Engineer: The target is a bacterial ribonuclease P protein component: MDRLRKRRDFLAAARARKRAEQGLVLQARERGDNAPPRIGFTVTRKVGCAVERNRAKRRLRAAAAEVLSLAAKDGYDYVLIGRQATLTRSWPDLLTDLSRALAAVHGKGERTGHPSRPKRSDSGKDRPHG

The starting antibody Fv is: VH: EVQLVQSGPELKKPGASVKVSCKASGYNFIGSIINWVRQAPGQGLEWMGWIIVVIGKPTYADDFKGRFVFSLDTSVSTAYLQISSLKAEDTAVYYCERMEGPSNWGQGTLVTVSS VL: DIQVTQSPSSLSASVGDRVTITCITSTDILSNLNWYQQKPGKVPKLLISGASSLQPGVPSRFSGSGSGTDFTLTISSLQPEDVATYYCLQTIDAPVTFGQGTKVEIK

Predicted complex (target, then binder):
């Protein structure tokens, strides 16, 4: 799955649909094209030290490979955002978090689809480049 | 209320097939993972694998690759375990479980394989 | 695959005794260990998640401790209704792995 690399694309995803779960936040942005999906990962210093952030990013990449690689839609950009619980959440719980978040961001209207607008990403000094 | 209701006990001959159902209710089935756990008579719990419902992707423990197949019918919120070419050593109780969040177990399905 | 070694395989104790069951894992699983109780003829029940988080409705005499590779389930004062087989389960990676079980009986 192609990687999201540019800051502008991360900022655009931050303004799009999102779903927060205990172990992660998923953002999903419809680009308006038919190109393959792209994925980005963001882990800020709120999660922990550099070692902890790398572990969280590794867990998010693995979860994305299990869930998003088969379910991601053409024309979409996805961003997975690490949380402190990303470090310690059980593997099945982290996969469930992503499964629920994915269903919600592509949802059929079971929920309103009006989560709070994404918080501003001005803590970007810890924002990774994917 | 979260419930996992499994199909009733089965008595089978060696070489036959069986399909155990696990109907889920009271929670978001699409966003879940369904575990399958085996318990042979007098033995411990044995993880067979799970299925990620949103994508229909099964994962099997090594000992359960082959004759054991997990599947879904999401229109009726049901997971299935199919066992082909039944052997006497397949005699066990088979549980489905919603492992994530509050853990919920089906009541178990006894499969007995005898001539 | 992560090996989980549970001990003892069985124990017999008197009502009121402190009972300790251990699980040791072959690699660091942080706190990703669950404890299950299975009473005779019943389905398994989750007692403790995340090594130490007691599930709703579980008596406070049950507690879990440990992190990394060494984990303990403690029953501070064994009661007759605690006769069961206890299992640990590591949940940090697939394949998730049950311990072999500990059968607890009353003398």
């Amino acid at each position: 799955m192609d990687r999201l690399r540019k800051r502008r694309d991360f900022l655009a995803a931050a303004r799009a649909r999102k779903r927060a779960e205990q172990g992660l936040v998923l953002q999903a942005r419809e680009r308006g094209d038919n190109a393959p999906p792209r994925i980005g990962f963001t882990v800020t210093r709120k999660v922990g030290c550099a070692v902890e952030r790398n572990r969280a990013k590794r867990r998010l990449r693995a979860a994305a490979a299990e869930v998003l690689s088969l379910a991601a839609k053409d024309g979409y950009d996805y961003v997975l955002i690490g949380r402190q619980a990303t470090l310690t959440r059980s593997w099945p719980d982290l996969l469930t978090d992503l499964s629920r978040a994915l269903a919600a961001v592509h949802g059929k209207g079971e929920r309103t689809g009006h989560p709070s607008r994404p918080k501003r990403s001005d803590s970007g000094k810890d924002r990774p480049h994917g | 209320e979260v419930q996992l209701v499994q199909s009733g006990p089965e008595l089978k001959k060696p070489g036959a097939s069986v399909k155990v159902s696990c109907k889920a209710s009271g929670y978001n089935f699409i966003g879940s993972i369904i575990n399958w756990v085996r318990q042979a008579p007098g033995q411990g719990l044995e993880w067979m694998g799970w299925i990620i419902v949103v994508i229909g992707k099964p994962t099997y423990a090594d000992d359960f690759k082959g004759r054991f197949v997990f599947s879904l019918d999401t229109s009726v919120s049901t997971a299935y375990l199919q066992i082909s070419s039944l052997k006497a050593e397949d005699t066990a109780v088979y549980y489905c479980e919603r492992m994530e969040g509050p853990s919920n177990w089906g009541q178990g399905t006894l499969v007995t394989v005898s001539s | 695959d992560i090996q989980v070694t549970q001990s003892p395989s069985s124990l017999s104790a008197s009502v009121g005794d402190r009972v300790t069951i251990t699980c040791i894992t072959s690699t660091d699983i942080l706190s990703n260990l669950n404890w299950y109780q299975q009473k005779p003829g019943k389905v398994p029940k989750l007692l403790i998640s995340g090594a130490s988080s007691l599930q709703p409705g579980v008596p406070s005499r049950f507690s879990g401790s440990g992190s990394g590779t060494d984990f303990t389930l403690t029953i501070s004062s064994l009661q007759p209704e605690d006769v069961a087989t206890y299992y640990c389960l590591q949940t940090i990676d697939a394949p998730v792995t049950f311990g072999q079980g500990t059968k607890v009986e009353i003398k």

Where do they meet?

Analyst: Mostly on target helices, around Glu66 to Ala71 and Leu87 to Ala103. Binder residues carry HC or LC for heavy or light chain, numbered sequentially along each; unlabelled residues are the target's. All structures and binding outcomes here are computer predictions, not measurements.

Engineer: The first step is HC Met99Phe, LC Ala94Gly and LC Val96Leu. HC Met99 rests on Pro92, LC Ala94 grazes Trp91, and LC Val96 has no steady contact. What happens?

Analyst: The trio is predicted to weaken binding, so the start remains the parent. HC Phe99 and LC Leu96 both meet Pro92; the contacts don't explain the loss.

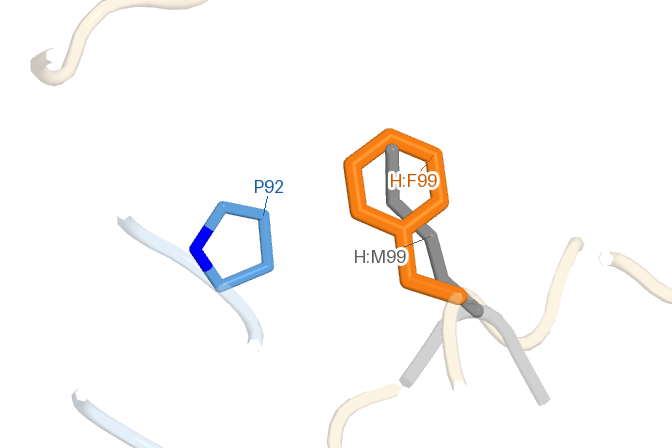
HC Met99Phe beside Pro92, with the old side chain gray, the new orange and target residues blue. Here and below, any dashes link polar atoms that lie close in one sampled model; the text goes by what most predictions agree on, which may be fewer bonds.

Engineer: What about HC Ile30Leu, Ser32Thr and Lys57Glu? The first two brush Ala103 and Thr96 respectively, and HC Lys57 forms a salt bridge with Glu66.

Analyst: Expect a much weaker binder. The pose shifts, both light contacts fade, and HC Glu57 lies against Leu70. Replacing attraction to Glu66 with repulsion probably contributes.

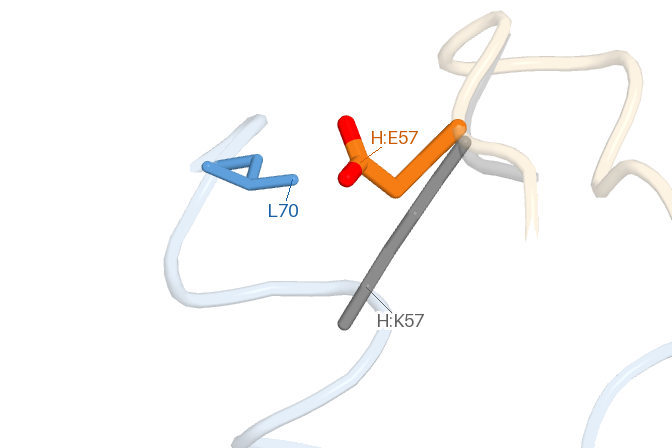
HC Lys57Glu near Leu70, with the old binder overlaid on the new pose.

Engineer: And HC Gly31Leu with Arg98Glu? HC Gly31 skims Thr96, Ser99 and Arg100, while HC Arg98 sits near the like-charged Arg100.

Analyst: Predicted binding weakens sharply. No reliable placement emerges, so the cause is unclear.

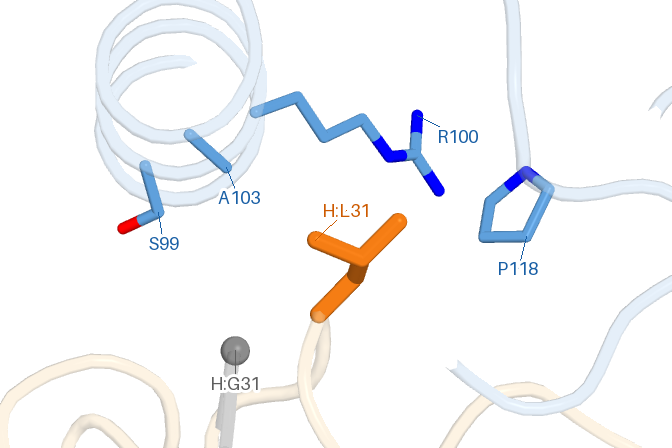
HC Gly31Leu with Ser99, Arg100 and Ala103.

Engineer: Next come HC Ser32Ala, HC Ile33Thr and LC Asp93Gly. HC Ile33 contacts Pro92 and Leu95; the others graze Thr96 and Trp91 respectively.

Analyst: This is expected to be a weaker binder. HC Thr33 hydrogen-bonds to Thr96 in a shifted pose, which may not repay the lost hydrophobic packing.

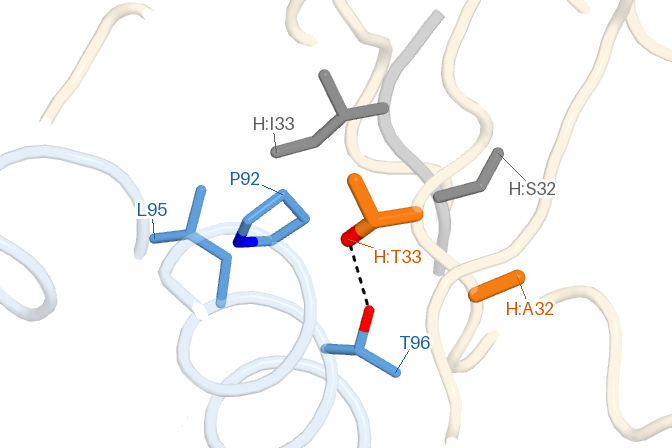
HC Ile33Thr and Ser32Ala with Pro92, Leu95 and Thr96.

Engineer: Take HC Gly31Met, LC Leu30Trp and LC Thr91Phe. HC Gly31 makes only glancing contacts, LC Leu30 leans on Thr88, and LC Thr91 touches Pro92 and shares a backbone hydrogen bond with Trp91.

Analyst: They are predicted to weaken binding. HC Met31 covers Ser99 and Arg100, LC Trp30 adds Arg55, and LC Phe91 adds Ser90. But the pose moves and the Glu66 salt bridge breaks, perhaps because of the extra bulk.

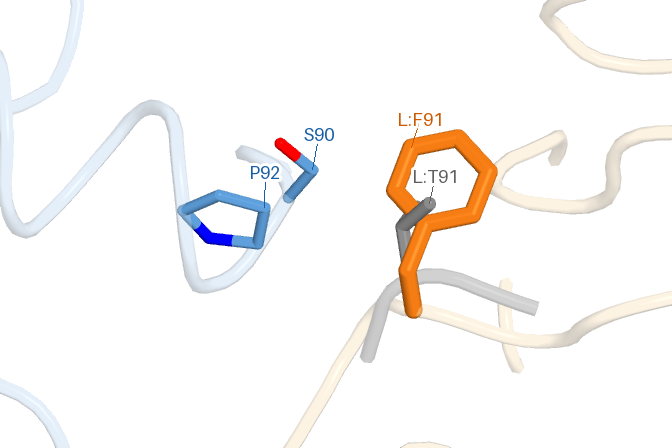
LC Thr91Phe with Ser90 and Pro92.

Engineer: How about HC Ile55Leu, HC Glu100Thr and LC Asn32Tyr? HC Ile55 meets Val67 and Ala71, HC Glu100 meets Thr96, and LC Asn32 hydrogen-bonds to the backbone of Thr88 and Ser90.

Analyst: A far weaker binder is expected, with no dependable pose. Tyrosine likely cannot reproduce the small amide's bonds, though any of the three could be responsible.

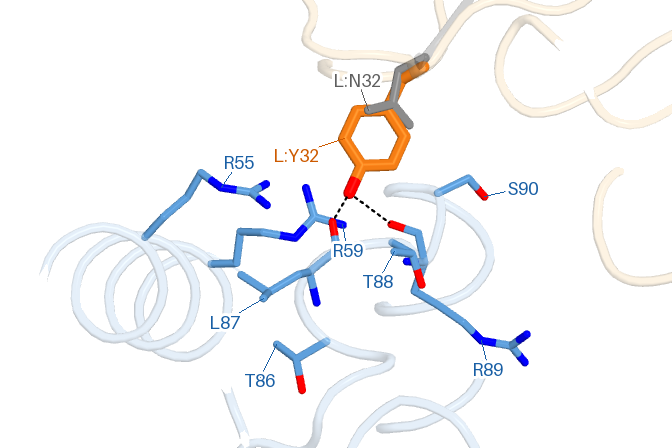
LC Asn32Tyr with Thr88, Arg89 and Ser90.

Engineer: Then HC Gly31Pro, LC Leu30Ile and LC Ile92Tyr? The first two sites are as before; LC Ile92 brushes Arg55, Arg59 and Trp91.

Analyst: Binding is predicted to weaken. HC Pro31 presses on Ser99 and Arg100, LC Ile30 keeps Thr88, and LC Tyr92 gains packing and a backbone hydrogen bond with Arg59. Those contacts leave the decline unexplained.

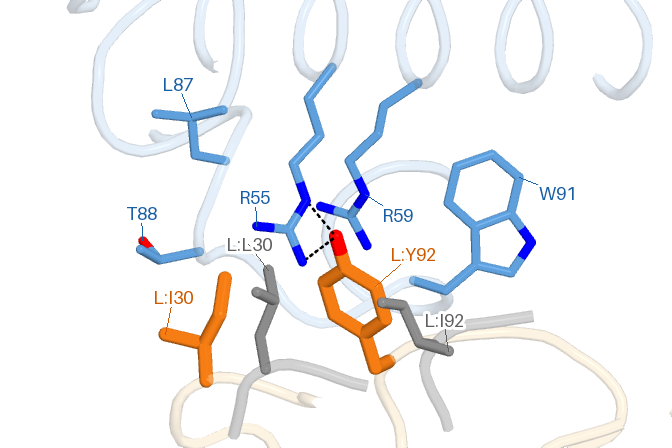
LC Ile92Tyr and Leu30Ile with Arg59, Thr88 and Trp91.

Engineer: Consider HC Lys57Arg, HC Met99Phe and LC Leu30Thr, where the old residues engage Glu66, Pro92 and Thr88 respectively.

Analyst: These are predicted to weaken binding greatly. HC Arg57 keeps the salt bridge and bonds to Glu66's backbone, and HC Phe99 stays on Pro92. LC Thr30 lets go of Thr88, a possible cost, though the phenylalanine has now featured in two setbacks.

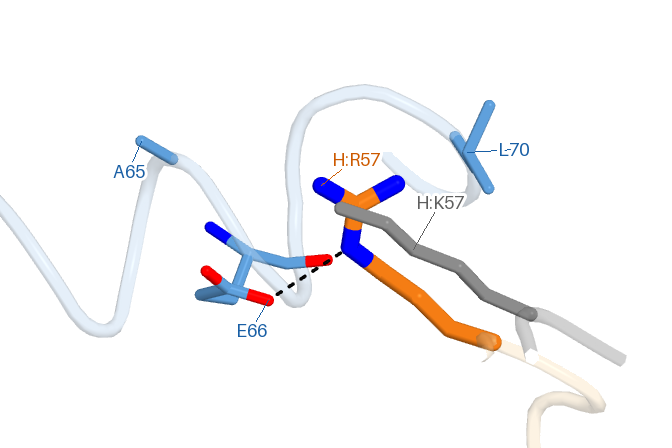
HC Lys57Arg with Ala65, Glu66 and Leu70.

Engineer: What of HC Ile33Leu with LC Val96Leu? HC Ile33 sits on Pro92 and Leu95; LC Val96 lacks a steady partner.

Analyst: The pair is predicted to strengthen binding and gives the new parent. HC Leu33 keeps both contacts, and the longer LC Leu96 reaches Pro92, plausibly enclosing it better. That edit was also in the first step, so its companions seem to matter.

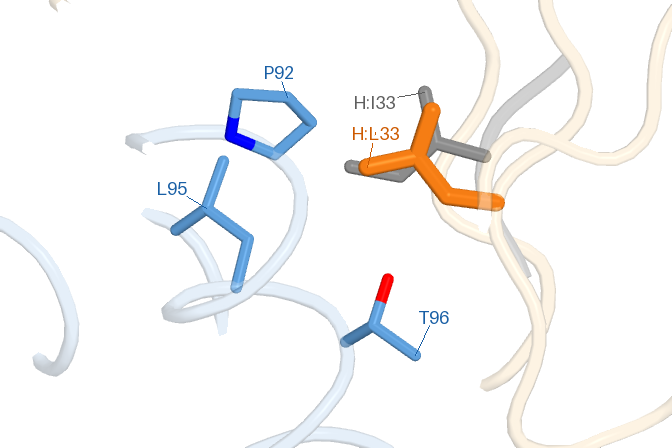
HC Ile33Leu with Pro92, Leu95 and Thr96.

Engineer: Now HC Ile34Met, HC Ile55Val and LC Ile92Val. HC Ile34 has no steady contact, HC Ile55 meets Val67 and Ala71, and LC Ile92 grazes Arg59 and Trp91.

Analyst: A stronger binder is expected, and all three carry forward. Their partners are unchanged, while HC Lys57 loses a hydrogen bond to Glu66's backbone. The smaller HC Val55 may simply fit more easily.

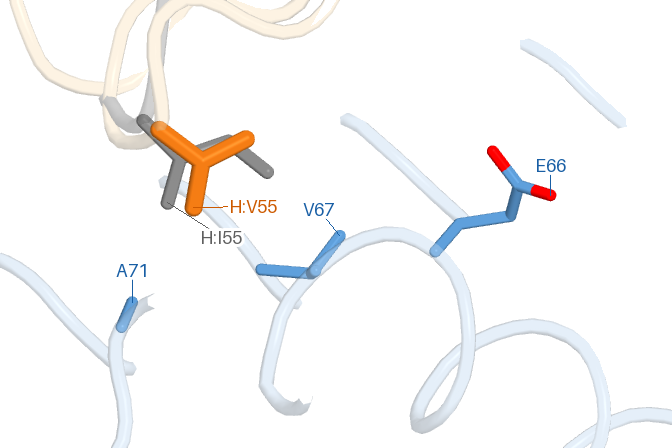
HC Ile55Val with Glu66, Val67 and Ala71.

Engineer: And HC Glu100Gln, LC Thr91Val and LC Ala94Met? HC Glu100 touches Thr96 and now pairs with Arg100. LC Thr91 holds Trp91 and Pro92, and LC Ala94 skims Trp91.

Analyst: Predicted binding weakens, so the parent stays. LC Val91 keeps its contacts and adds Ser90, and LC Met94 still only skims. Neutral HC Gln100 forfeits the salt bridge, the likeliest cause.

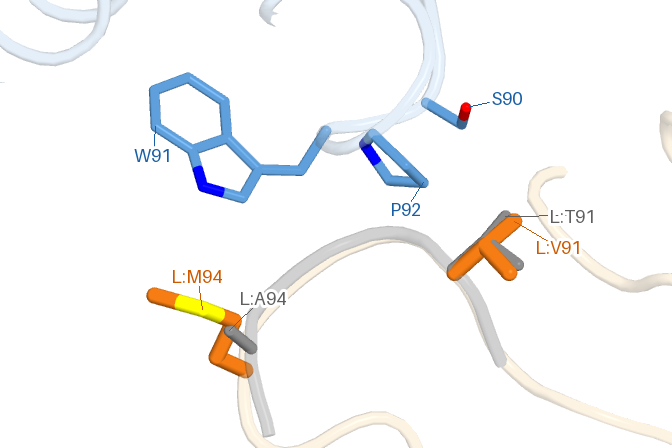
LC Thr91Val and Ala94Met with Ser90, Trp91 and Pro92.

Engineer: What about HC Gly31Gln, HC Leu33Trp and LC Thr91Tyr? HC Gly31 brushes its helix, HC Leu33 covers Pro92 and Leu95, and LC Thr91 has its bond to Trp91.

Analyst: This is expected to be a much weaker binder. In a displaced pose, HC Gln31 meets Arg100, HC Trp33 trades Leu95 for Asp93, and LC Tyr91 touches Ser90 but loses Trp91 and Pro92. Two large rings probably overcrowd the centre.

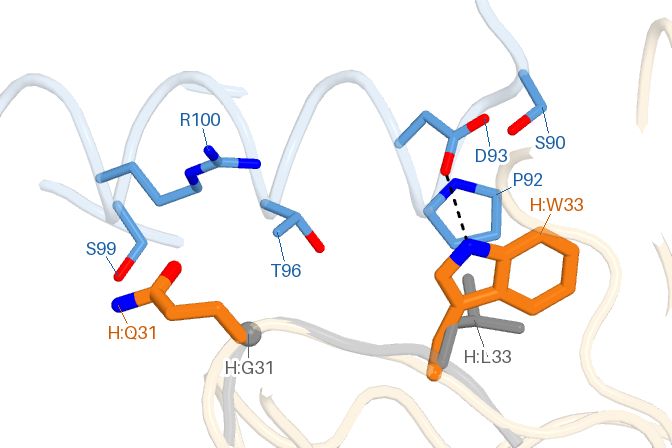
HC Leu33Trp and Gly31Gln with Pro92, Asp93 and Arg100, the old binder overlaid on the new pose.

Engineer: Suppose HC Leu33Ile, Met34Ile and Val55Ile restore the starting heavy chain. HC Leu33 contacts Pro92 and Leu95, HC Met34 nothing steadily, and HC Val55 contacts Val67 and Ala71.

Analyst: The reversal is predicted to weaken binding. Those partners persist, but LC Asn32 loses its bond to Thr88. The parent's three residues appear to help as a group.

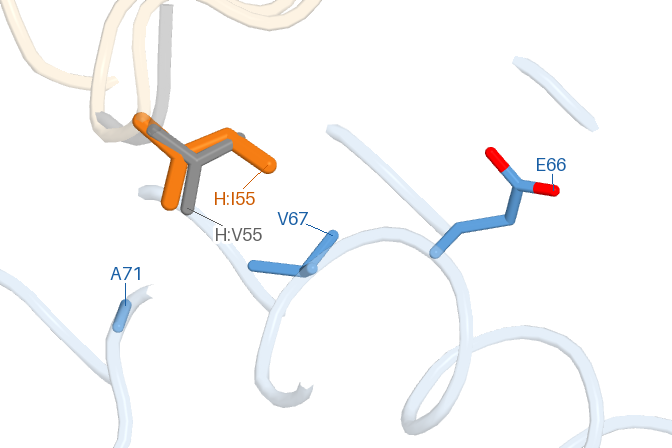
HC Val55Ile with Glu66, Val67 and Ala71.

Engineer: And HC Val55Ala, LC Ser49Arg and LC Ser53Tyr? HC Val55 lies on Val67 and Ala71; neither serine steadily touches the target.

Analyst: Together they are predicted to strengthen binding, and are kept. HC Ala55 retains only Val67, framework residue LC Arg49 grazes Asp93, and LC Tyr53 makes no steady contact. A snugger fit or attraction to Asp93 could explain it.

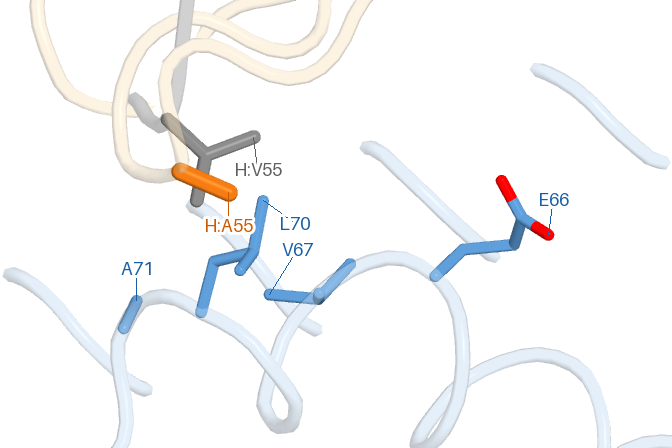
HC Val55Ala with Glu66, Val67, Leu70 and Ala71.

Engineer: Which design is best overall?

Analyst: That one, expected to be a far stronger binder than the start. It carries HC Ile33Leu, Ile34Met and Ile55Ala, plus LC Ser49Arg, Ser53Tyr, Ile92Val and Val96Leu: VH: EVQLVQSGPELKKPGASVKVSCKASGYNFIGSLMNWVRQAPGQGLEWMGWIIVVAGKPTYADDFKGRFVFSLDTSVSTAYLQISSLKAEDTAVYYCERMEGPSNWGQGTLVTVSS VL: DIQVTQSPSSLSASVGDRVTITCITSTDILSNLNWYQQKPGKVPKLLIRGASYLQPGVPSRFSGSGSGTDFTLTISSLQPEDVATYYCLQTVDAPLTFGQGTKVEIK

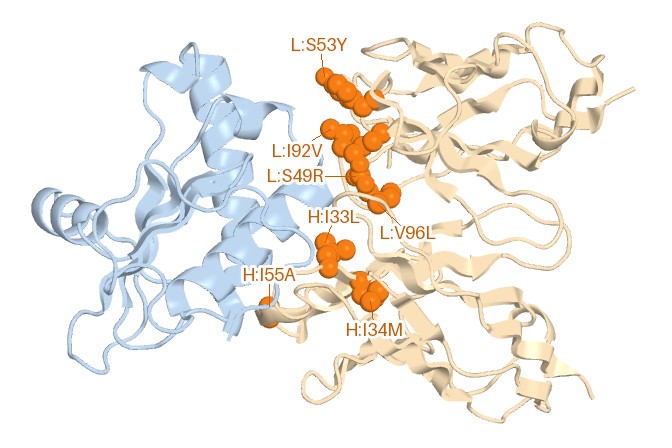
The final complex, target pale blue and binder pale orange, with side chains changed from the start as orange spheres.

Engineer: So what does this target want?

Analyst: The predictions favor a hydrophobic centre around Trp91, Pro92 and Leu95, built from HC Leu33, Trp50 and Met99 and LC Leu96. HC Ile52, Val54 and a small residue at HC 55 extend it toward Val67 and Leu102.

Around that, they favor positive HC Lys57 against Glu66, and negative HC Glu100 against Arg100 and Lys125. LC Asn32 and Thr91 supply hydrogen bonds to the target's backbone, and LC Leu30 covers Thr88.

They disfavor designs that lose those salt bridges, replace HC Gly31, or put aromatic rings at HC 33, HC 99, LC 32 or LC 91. Since edits always came in groups, each preference is an inference.